Client: The target is the regulatory protein RecX from a Marinimicrobia bacterium: MPQITAIKVNKKRPNRRSIFIDGQFAFTVSEGIFFQHNLEEGGELSDKQIKELTTADEFYKAKQAAVNLLSYRPRSIKEVSNRLVQKGWNQDLADRVTGELVDKGYLNDEEFAAIFARDRAKNKCLGPVALKSELIKTGVAQKIIEKTIEAVYSKYPADELIQRLMKKRGIDLDVPLVKKEKQRFINLLKRKGFTWDQMESVVRNLSVKTAN

The starting nanobody, numbered sequentially along its chain, is: QVQLVESGGGLVQAGGSLRLSCAVSGRTRRLPAIGWFRQAPGKEREFVATIDLVLDELLYADSVKGRFTISRDTAKNMVFLQMNSLKIEDTALYYCAVAATLRDYDYEDPESYNYWGQGTQVTVSS

Co-folded model of the target and the binder:
Amino acid sequence: MPQITAIKVNKKRPNRRSIFIDGQFAFTVSEGIFFQHNLEEGGELSDKQIKELTTADEFYKAKQAAVNLLSYRPRSIKEVSNRLVQKGWNQDLADRVTGELVDKGYLNDEEFAAIFARDRAKNKCLGPVALKSELIKTGVAQKIIEKTIEAVYSKYPADELIQRLMKKRGIDLDVPLVKKEKQRFINLLKRKGFTWDQMESVVRNLSVKTAN
Amino acid sequence: QVQLVESGGGLVQAGGSLRLSCAVSGRTRRLPAIGWFRQAPGKEREFVATIDLVLDELLYADSVKGRFTISRDTAKNMVFLQMNSLKIEDTALYYCAVAATLRDYDYEDPESYNYWGQGTQVTVSS
């Protein structure tokens, strides 16, 4: 019969207890679970109890890891789940952790996508093609991506973002450009991920002086 | 914005009991922790108890373990501190506090809490 051989106070979380079974560390428990289960040195635990308590400890540790990730910045559900699996928890446990955090409101892909998109459009003048590509990499659902792109460019229209890029580069619509300067600006807009329809309007309005 | 209103303080004999209440209002979704602190005259604010709502964990200061119980009524947005076996040393102004930032560090630190109530006085007489 597995037997509790030591109970130690956890240094980092003093309301947690480390339980040793047959001389080896087995799991940690909260103080409440410790008292509820009447855990004591010399006490016996069935294999089923050990499995249940070990699983509860892993769930707690995985939640703690997810909380730590979220404390640095907003993250998508898929990013948190993937990071938990990378840290060694199985997919079923990661899904249960992320599911609980969604239910509690600490994970929300719609809110994440909105914050992500606003930063890229407003602060980095990113166009919809590149923003869509970046959002796909975050694992947010396609329907959320489509809604998010529509909303962010309704608030930060692409022509206003392109105008900000022109101003930043010293480009004035009333002053003709050297052909190479116009091409470099068009290449910038392509890299920023603006659509051809968005760029076409700007291209038609940029004057080019005869080269020398 | 979160607003906190404490109640239930008063004068009580040593060995007696009091139950403090904290009504939490405003933006109450996704609060990571709600707790109680106390401050005796001339002393720094000290940790009493907290509910870590993300990890579903109750935390108590060593000085109150076994005597105080923190609990929550989610439907009413109320947090309670049941104080039993009160000692003269428990005399203090008791504050309810809310952490609004998701953290994986010490909720025993008052710096972790963003919103505070006005406090309710508990006085324990001999």

Where do they meet?

Consultant: The binder's CDR2 lies against target helix residues Y60 to V67, its CDR3 beside target N68 and L70, and its CDR1 at target Y106. All structures and shifts in binding here are computed predictions, unconfirmed by experiment. Each step is compared with the reference, the best design so far.

Client: What about L31→Y in CDR1? The leucine's backbone hydrogen-bonds to target Y106.

Consultant: Predicted affinity is essentially unchanged, so leucine stays. Tyrosine keeps the bond, presumably because it needs only the backbone.

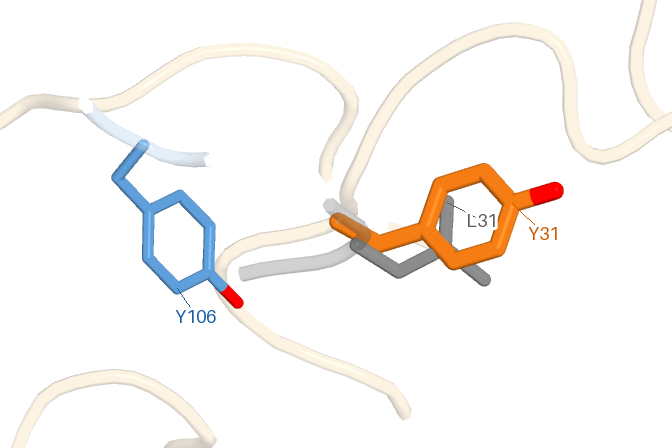
L31→Y beside target Y106, with the old side chain gray, the new one orange and the target blue. Throughout, dashed lines are the polar contacts of just the one model drawn; some don't hold up in repeat predictions, and the text doesn't count them.

Client: And R30→M, V54→I, L55→A and E57→D together? On the target, these residues respectively pair with E111, touch V67 and Y106, rest against Y60, K63 and Q64, and pair with R13 and R16.

Consultant: The set is predicted to destabilize the complex and is dropped. No reliable pose emerges. Lost salt bridges or packing could contribute, but no single change can be blamed.

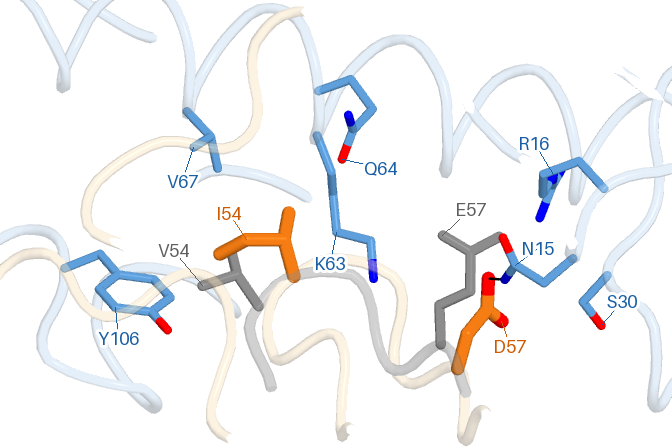
V54→I and E57→D, with target residues including R16, V67 and Y106.

Client: What of L55→F alone, where leucine lies against target Y60, K63 and Q64?

Consultant: It is expected to enhance affinity and becomes the reference. Phenylalanine keeps those neighbors and adds target V67, so its broad ring probably covers the helix better. Binder V54 gives up V67, and binder D56 loses its salt bridge to target K63.

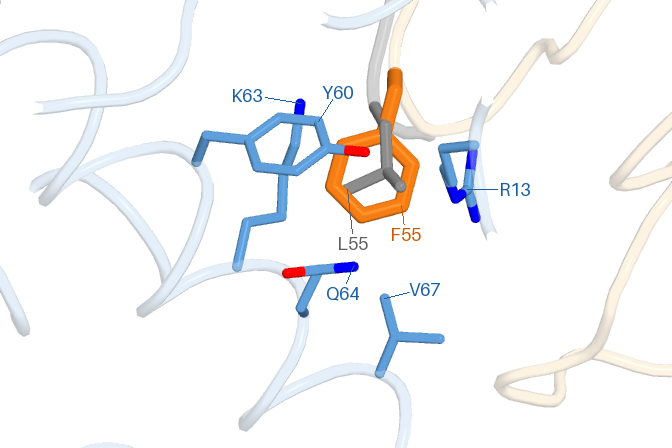
L55→F among target Y60, K63, Q64 and V67.

Client: In CDR3, D104 touches target N68. How does D104→N fare?

Consultant: Computed stability is about level, and aspartate stays. Asparagine makes a backbone hydrogen bond with target S71 while binder L102 leaves target V67, perhaps an even trade.

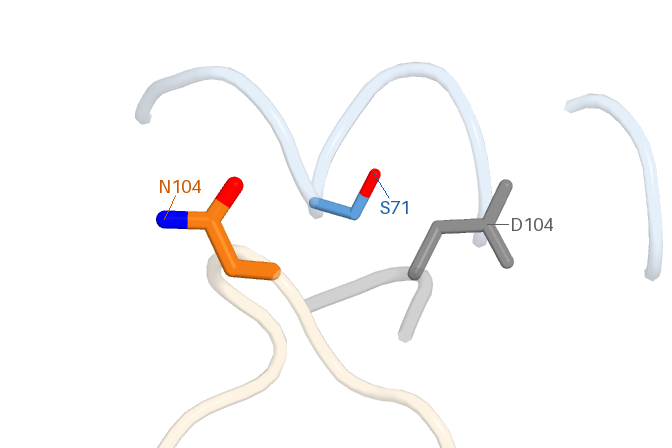
D104→N near target S71, with the old binder laid onto the new pose.

Client: Take V54→Y, E57→Y, L102→H and D106→Y. The valine contacts target K63, K104 and Y106, the glutamate N15 and R16, and the leucine V67, L70 and Y106. The aspartate has no regular partner.

Consultant: This step is expected to reduce affinity greatly and is discarded. The pose is uncertain. Crowding, or polar histidine on a hydrophobic patch, might be responsible.

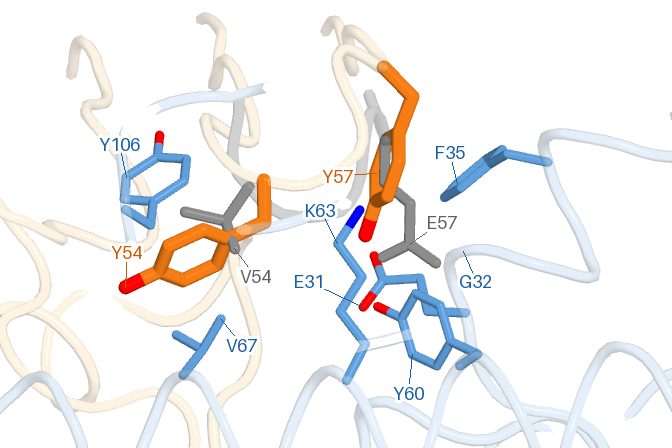
V54→Y and E57→Y, with target residues including Y60, K63, V67 and Y106.

Client: How about F55→L, L102→F, D104→F and E108→S? The first two positions share target V67, the aspartate meets target N68, and the glutamate grazes target P14.

Consultant: Together they are predicted to destabilize the complex, so the reference holds. Binder positions 55 and 102 both lose V67, though V54 regains it. Binder F104 only brushes target S71, and S108 has no partner. Undoing the earlier gain at 55 plausibly contributes.

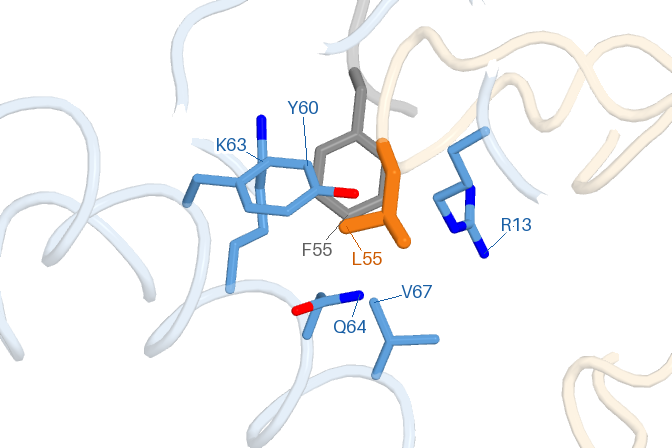
F55→L beside target Y60, K63, Q64 and V67.

Client: Binder V54 touches target Y106, with backbone bonds to target K63 and K104. What does V54→L do?

Consultant: It is predicted to stabilize the complex and is carried forward. Leucine retains those contacts and takes over target V67 from binder F55, suggesting that its extra reach fills the space better. Binder R29 also gains a hydrogen bond to target D103's backbone, and binder L102 reaches target S71.

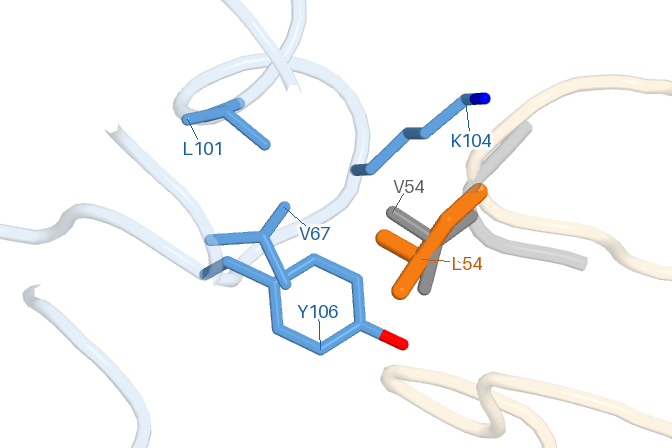
V54→L among target V67, L101, K104 and Y106.

Client: Binder L102 now nestles among target V67, L70, S71 and Y106. What about L102→F alone?

Consultant: The expectation is sharply reduced affinity, so leucine stays. There is no dependable pose, and the ring may fit poorly in this version of the binder.

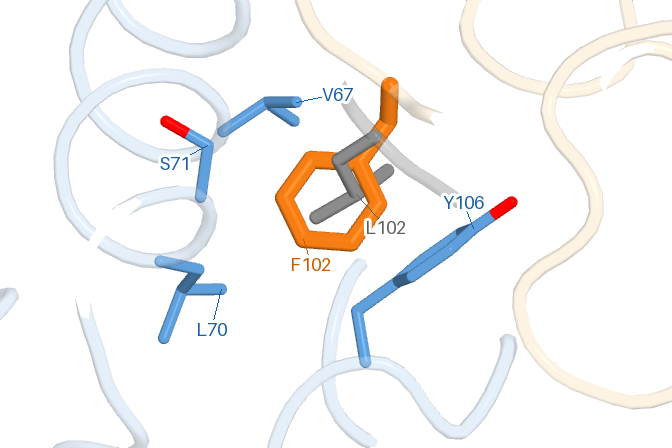
L102→F with target V67, L70, S71 and Y106.

Client: And L58→T, where CDR2 just skims target N15?

Consultant: That is predicted to destabilize the complex strongly and is set aside. Threonine skims N15 too, so the contacts don't explain it.

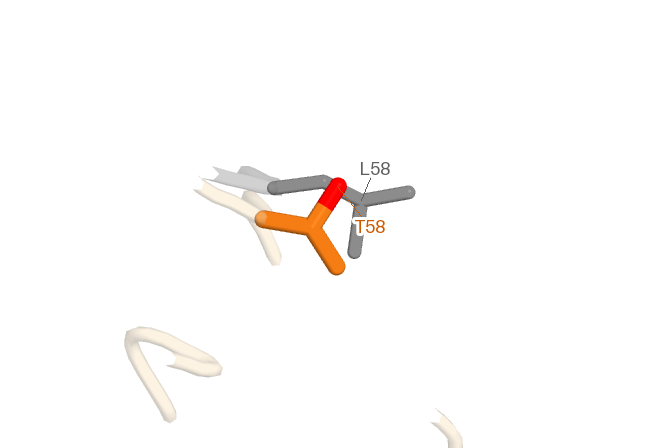
L58→T, with no target residue close enough to draw.

Client: What happens with L102→Y, on that patch of target V67, L70, S71 and Y106?

Consultant: It is expected to reduce affinity steeply and is not kept. The pose is unresolved. A bulky ring with a polar hydroxyl may be hard to accommodate here.

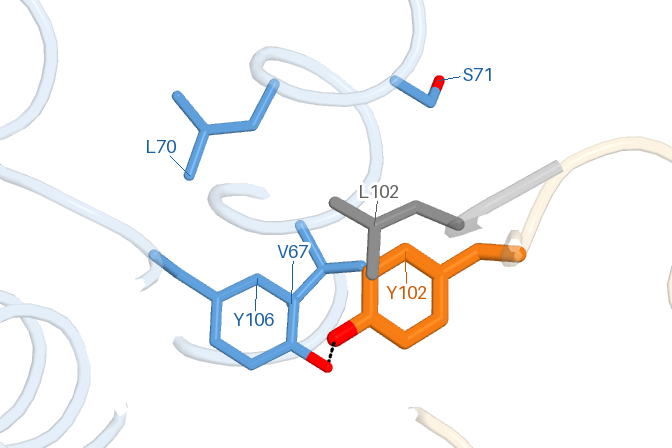
L102→Y with target V67, L70, S71 and Y106.

Client: Binder F55 covers target Y60, K63 and Q64. What of F55→S?

Consultant: A large destabilization is predicted, and phenylalanine remains. No clear pose results, but small, polar serine probably cannot replace the ring's packing.

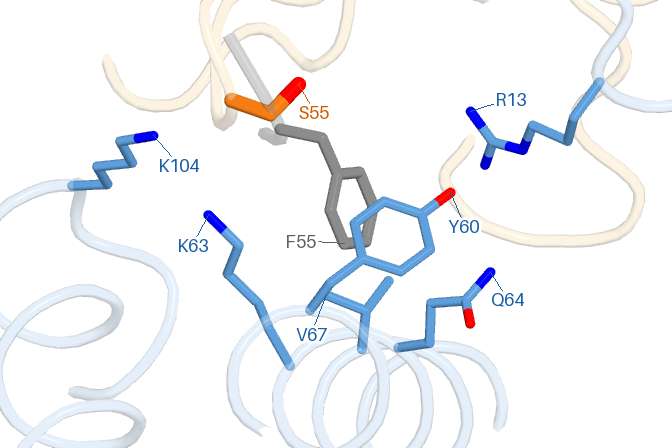
F55→S laid onto the reference pose, near target Y60, K63, Q64 and V67.

Client: What about Y105→L? That CDR3 tyrosine has no lasting target contact.

Consultant: Expected affinity hardly moves, so tyrosine stays. Binder R103 picks up target Y72, but leucine itself is also unengaged, which may explain the indifference.

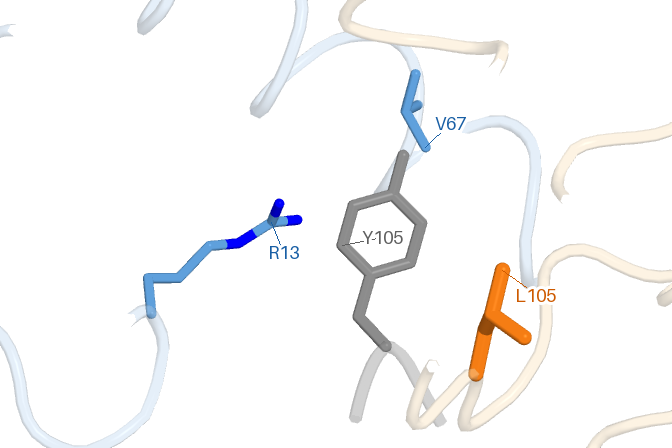
Y105→L with target R13 and V67.

Client: And L102→M, where leucine meets target V67, L70, S71 and Y106?

Consultant: Methionine is predicted to destabilize the complex severely and is rejected. Of those neighbors it keeps only L70 and Y106, and binder R29 loses its bond to target D103. A flexible, unbranched chain may fill the patch less snugly.

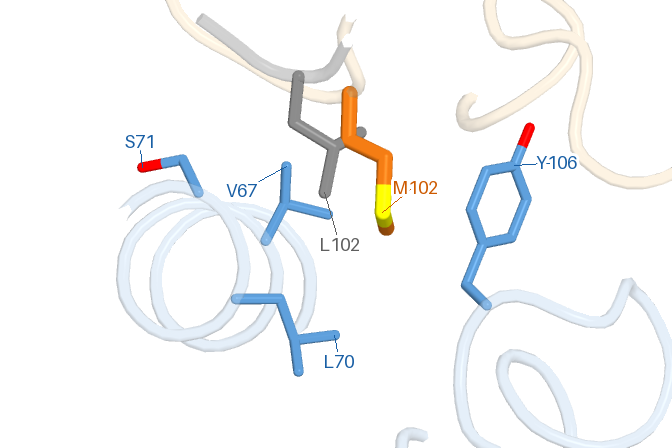
L102→M with target V67, L70, S71 and Y106.

Client: Binder D56 pairs with target K104 but sits near the like charge of target E100. How does D56→R do?

Consultant: It is expected to reduce affinity greatly, so aspartate stays. Without a trustworthy pose, I can only infer that bulk or repulsion from K104 outweighs any attraction to E100.

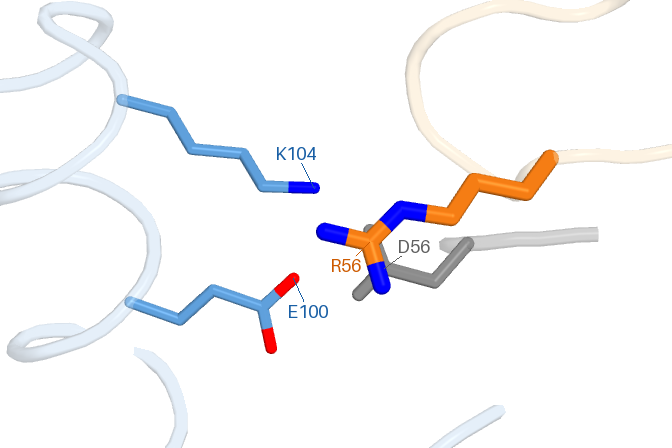
D56→R near target E100 and K104.

Client: Consider L54→P, F55→E, L59→E and Y105→H. Binder L54 and F55 lie along the target helix, L59 touches target N15, and Y105 has no steady partner.

Consultant: The combination is predicted to destabilize the complex heavily and is dropped. Its pose is unsettled. Proline removes a backbone hydrogen-bond donor and glutamates replace hydrophobic contacts, either of which could hurt.

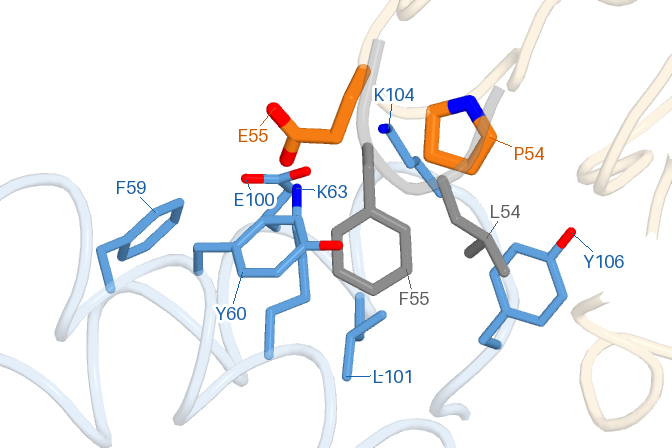
F55→E and L54→P laid onto the reference pose, near target Y60, K63, K104 and Y106.

Client: What about R30→G, L58→T, L102→F and D104→N? The arginine touches target G105 and Y106 and pairs with E111. Binder L58 skims target N15, binder L102 fills the patch around target L70, and the aspartate now lacks a steady contact.

Consultant: This step is expected to enhance affinity, and all four changes enter the reference. Binder G30 and T58 make backbone hydrogen bonds to target K104 and N15, respectively. The new phenylalanine meets target V67, L70 and Y106, and the asparagine grazes S71. Binder L54 shifts from target V67 to K63 and L101, and binder F55 regains V67, though CDR2 loses backbone bonds to target K63 and K104.

L58→T and L102→F were each strongly unfavorable alone, so context matters. Glycine's flexibility might let the loops settle differently, but no step isolates it.

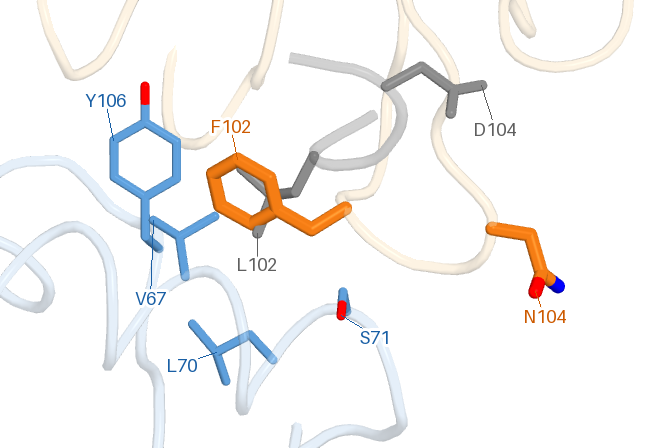
L102→F and D104→N with target V67, L70, S71 and Y106.

Client: And S112→A, at a CDR3 serine with no regular target contact?

Consultant: Alanine is predicted to stabilize the complex and is kept. It has no partner either, so the effect is presumably indirect, perhaps through loop shape. Binder F102 gains target S71, and binder Y105 reaches target V67 and hydrogen-bonds to N68. Binder L54 and R103 lose target K63 and R73, respectively.

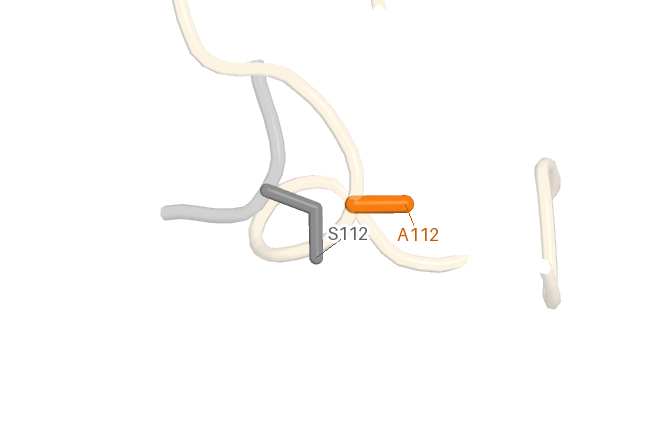
S112→A, with no target residue close enough to draw.

Client: Which design comes out best?

Consultant: The one carrying R30→G, V54→L, L55→F, L58→T, L102→F, D104→N and S112→A. Together they are expected to enhance affinity greatly over the start, and the interface is modelled with confidence. Its sequence is: QVQLVESGGGLVQAGGSLRLSCAVSGRTRGLPAIGWFRQAPGKEREFVATIDLLFDETLYADSVKGRFTISRDTAKNMVFLQMNSLKIEDTALYYCAVAATFRNYDYEDPEAYNYWGQGTQVTVSS

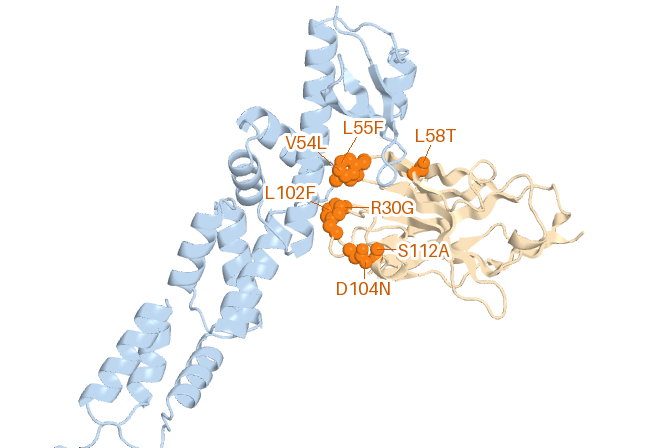
The whole final complex, with the target pale blue, the binder pale orange and side chains that differ from the start as orange spheres.

Client: So what does this target want from a binder?

Consultant: The predictions favor hydrophobic coverage: leucine at binder position 54 against target L101 and Y106, and phenylalanine at 55 along target Y60, K63, Q64 and V67. Position 102 covers target V67, L70, S71 and Y106 with leucine, or with phenylalanine only alongside its companion changes. Around that core, binder E57 and Y105 hydrogen-bond to target Y60 and N68, while CDR1 bonds to target D103, K104 and Y106, largely through backbone atoms.

They disfavor serine at 55, arginine at 56, tyrosine or methionine as lone changes at 102, and combinations that bring polar or charged side chains into the hydrophobic core.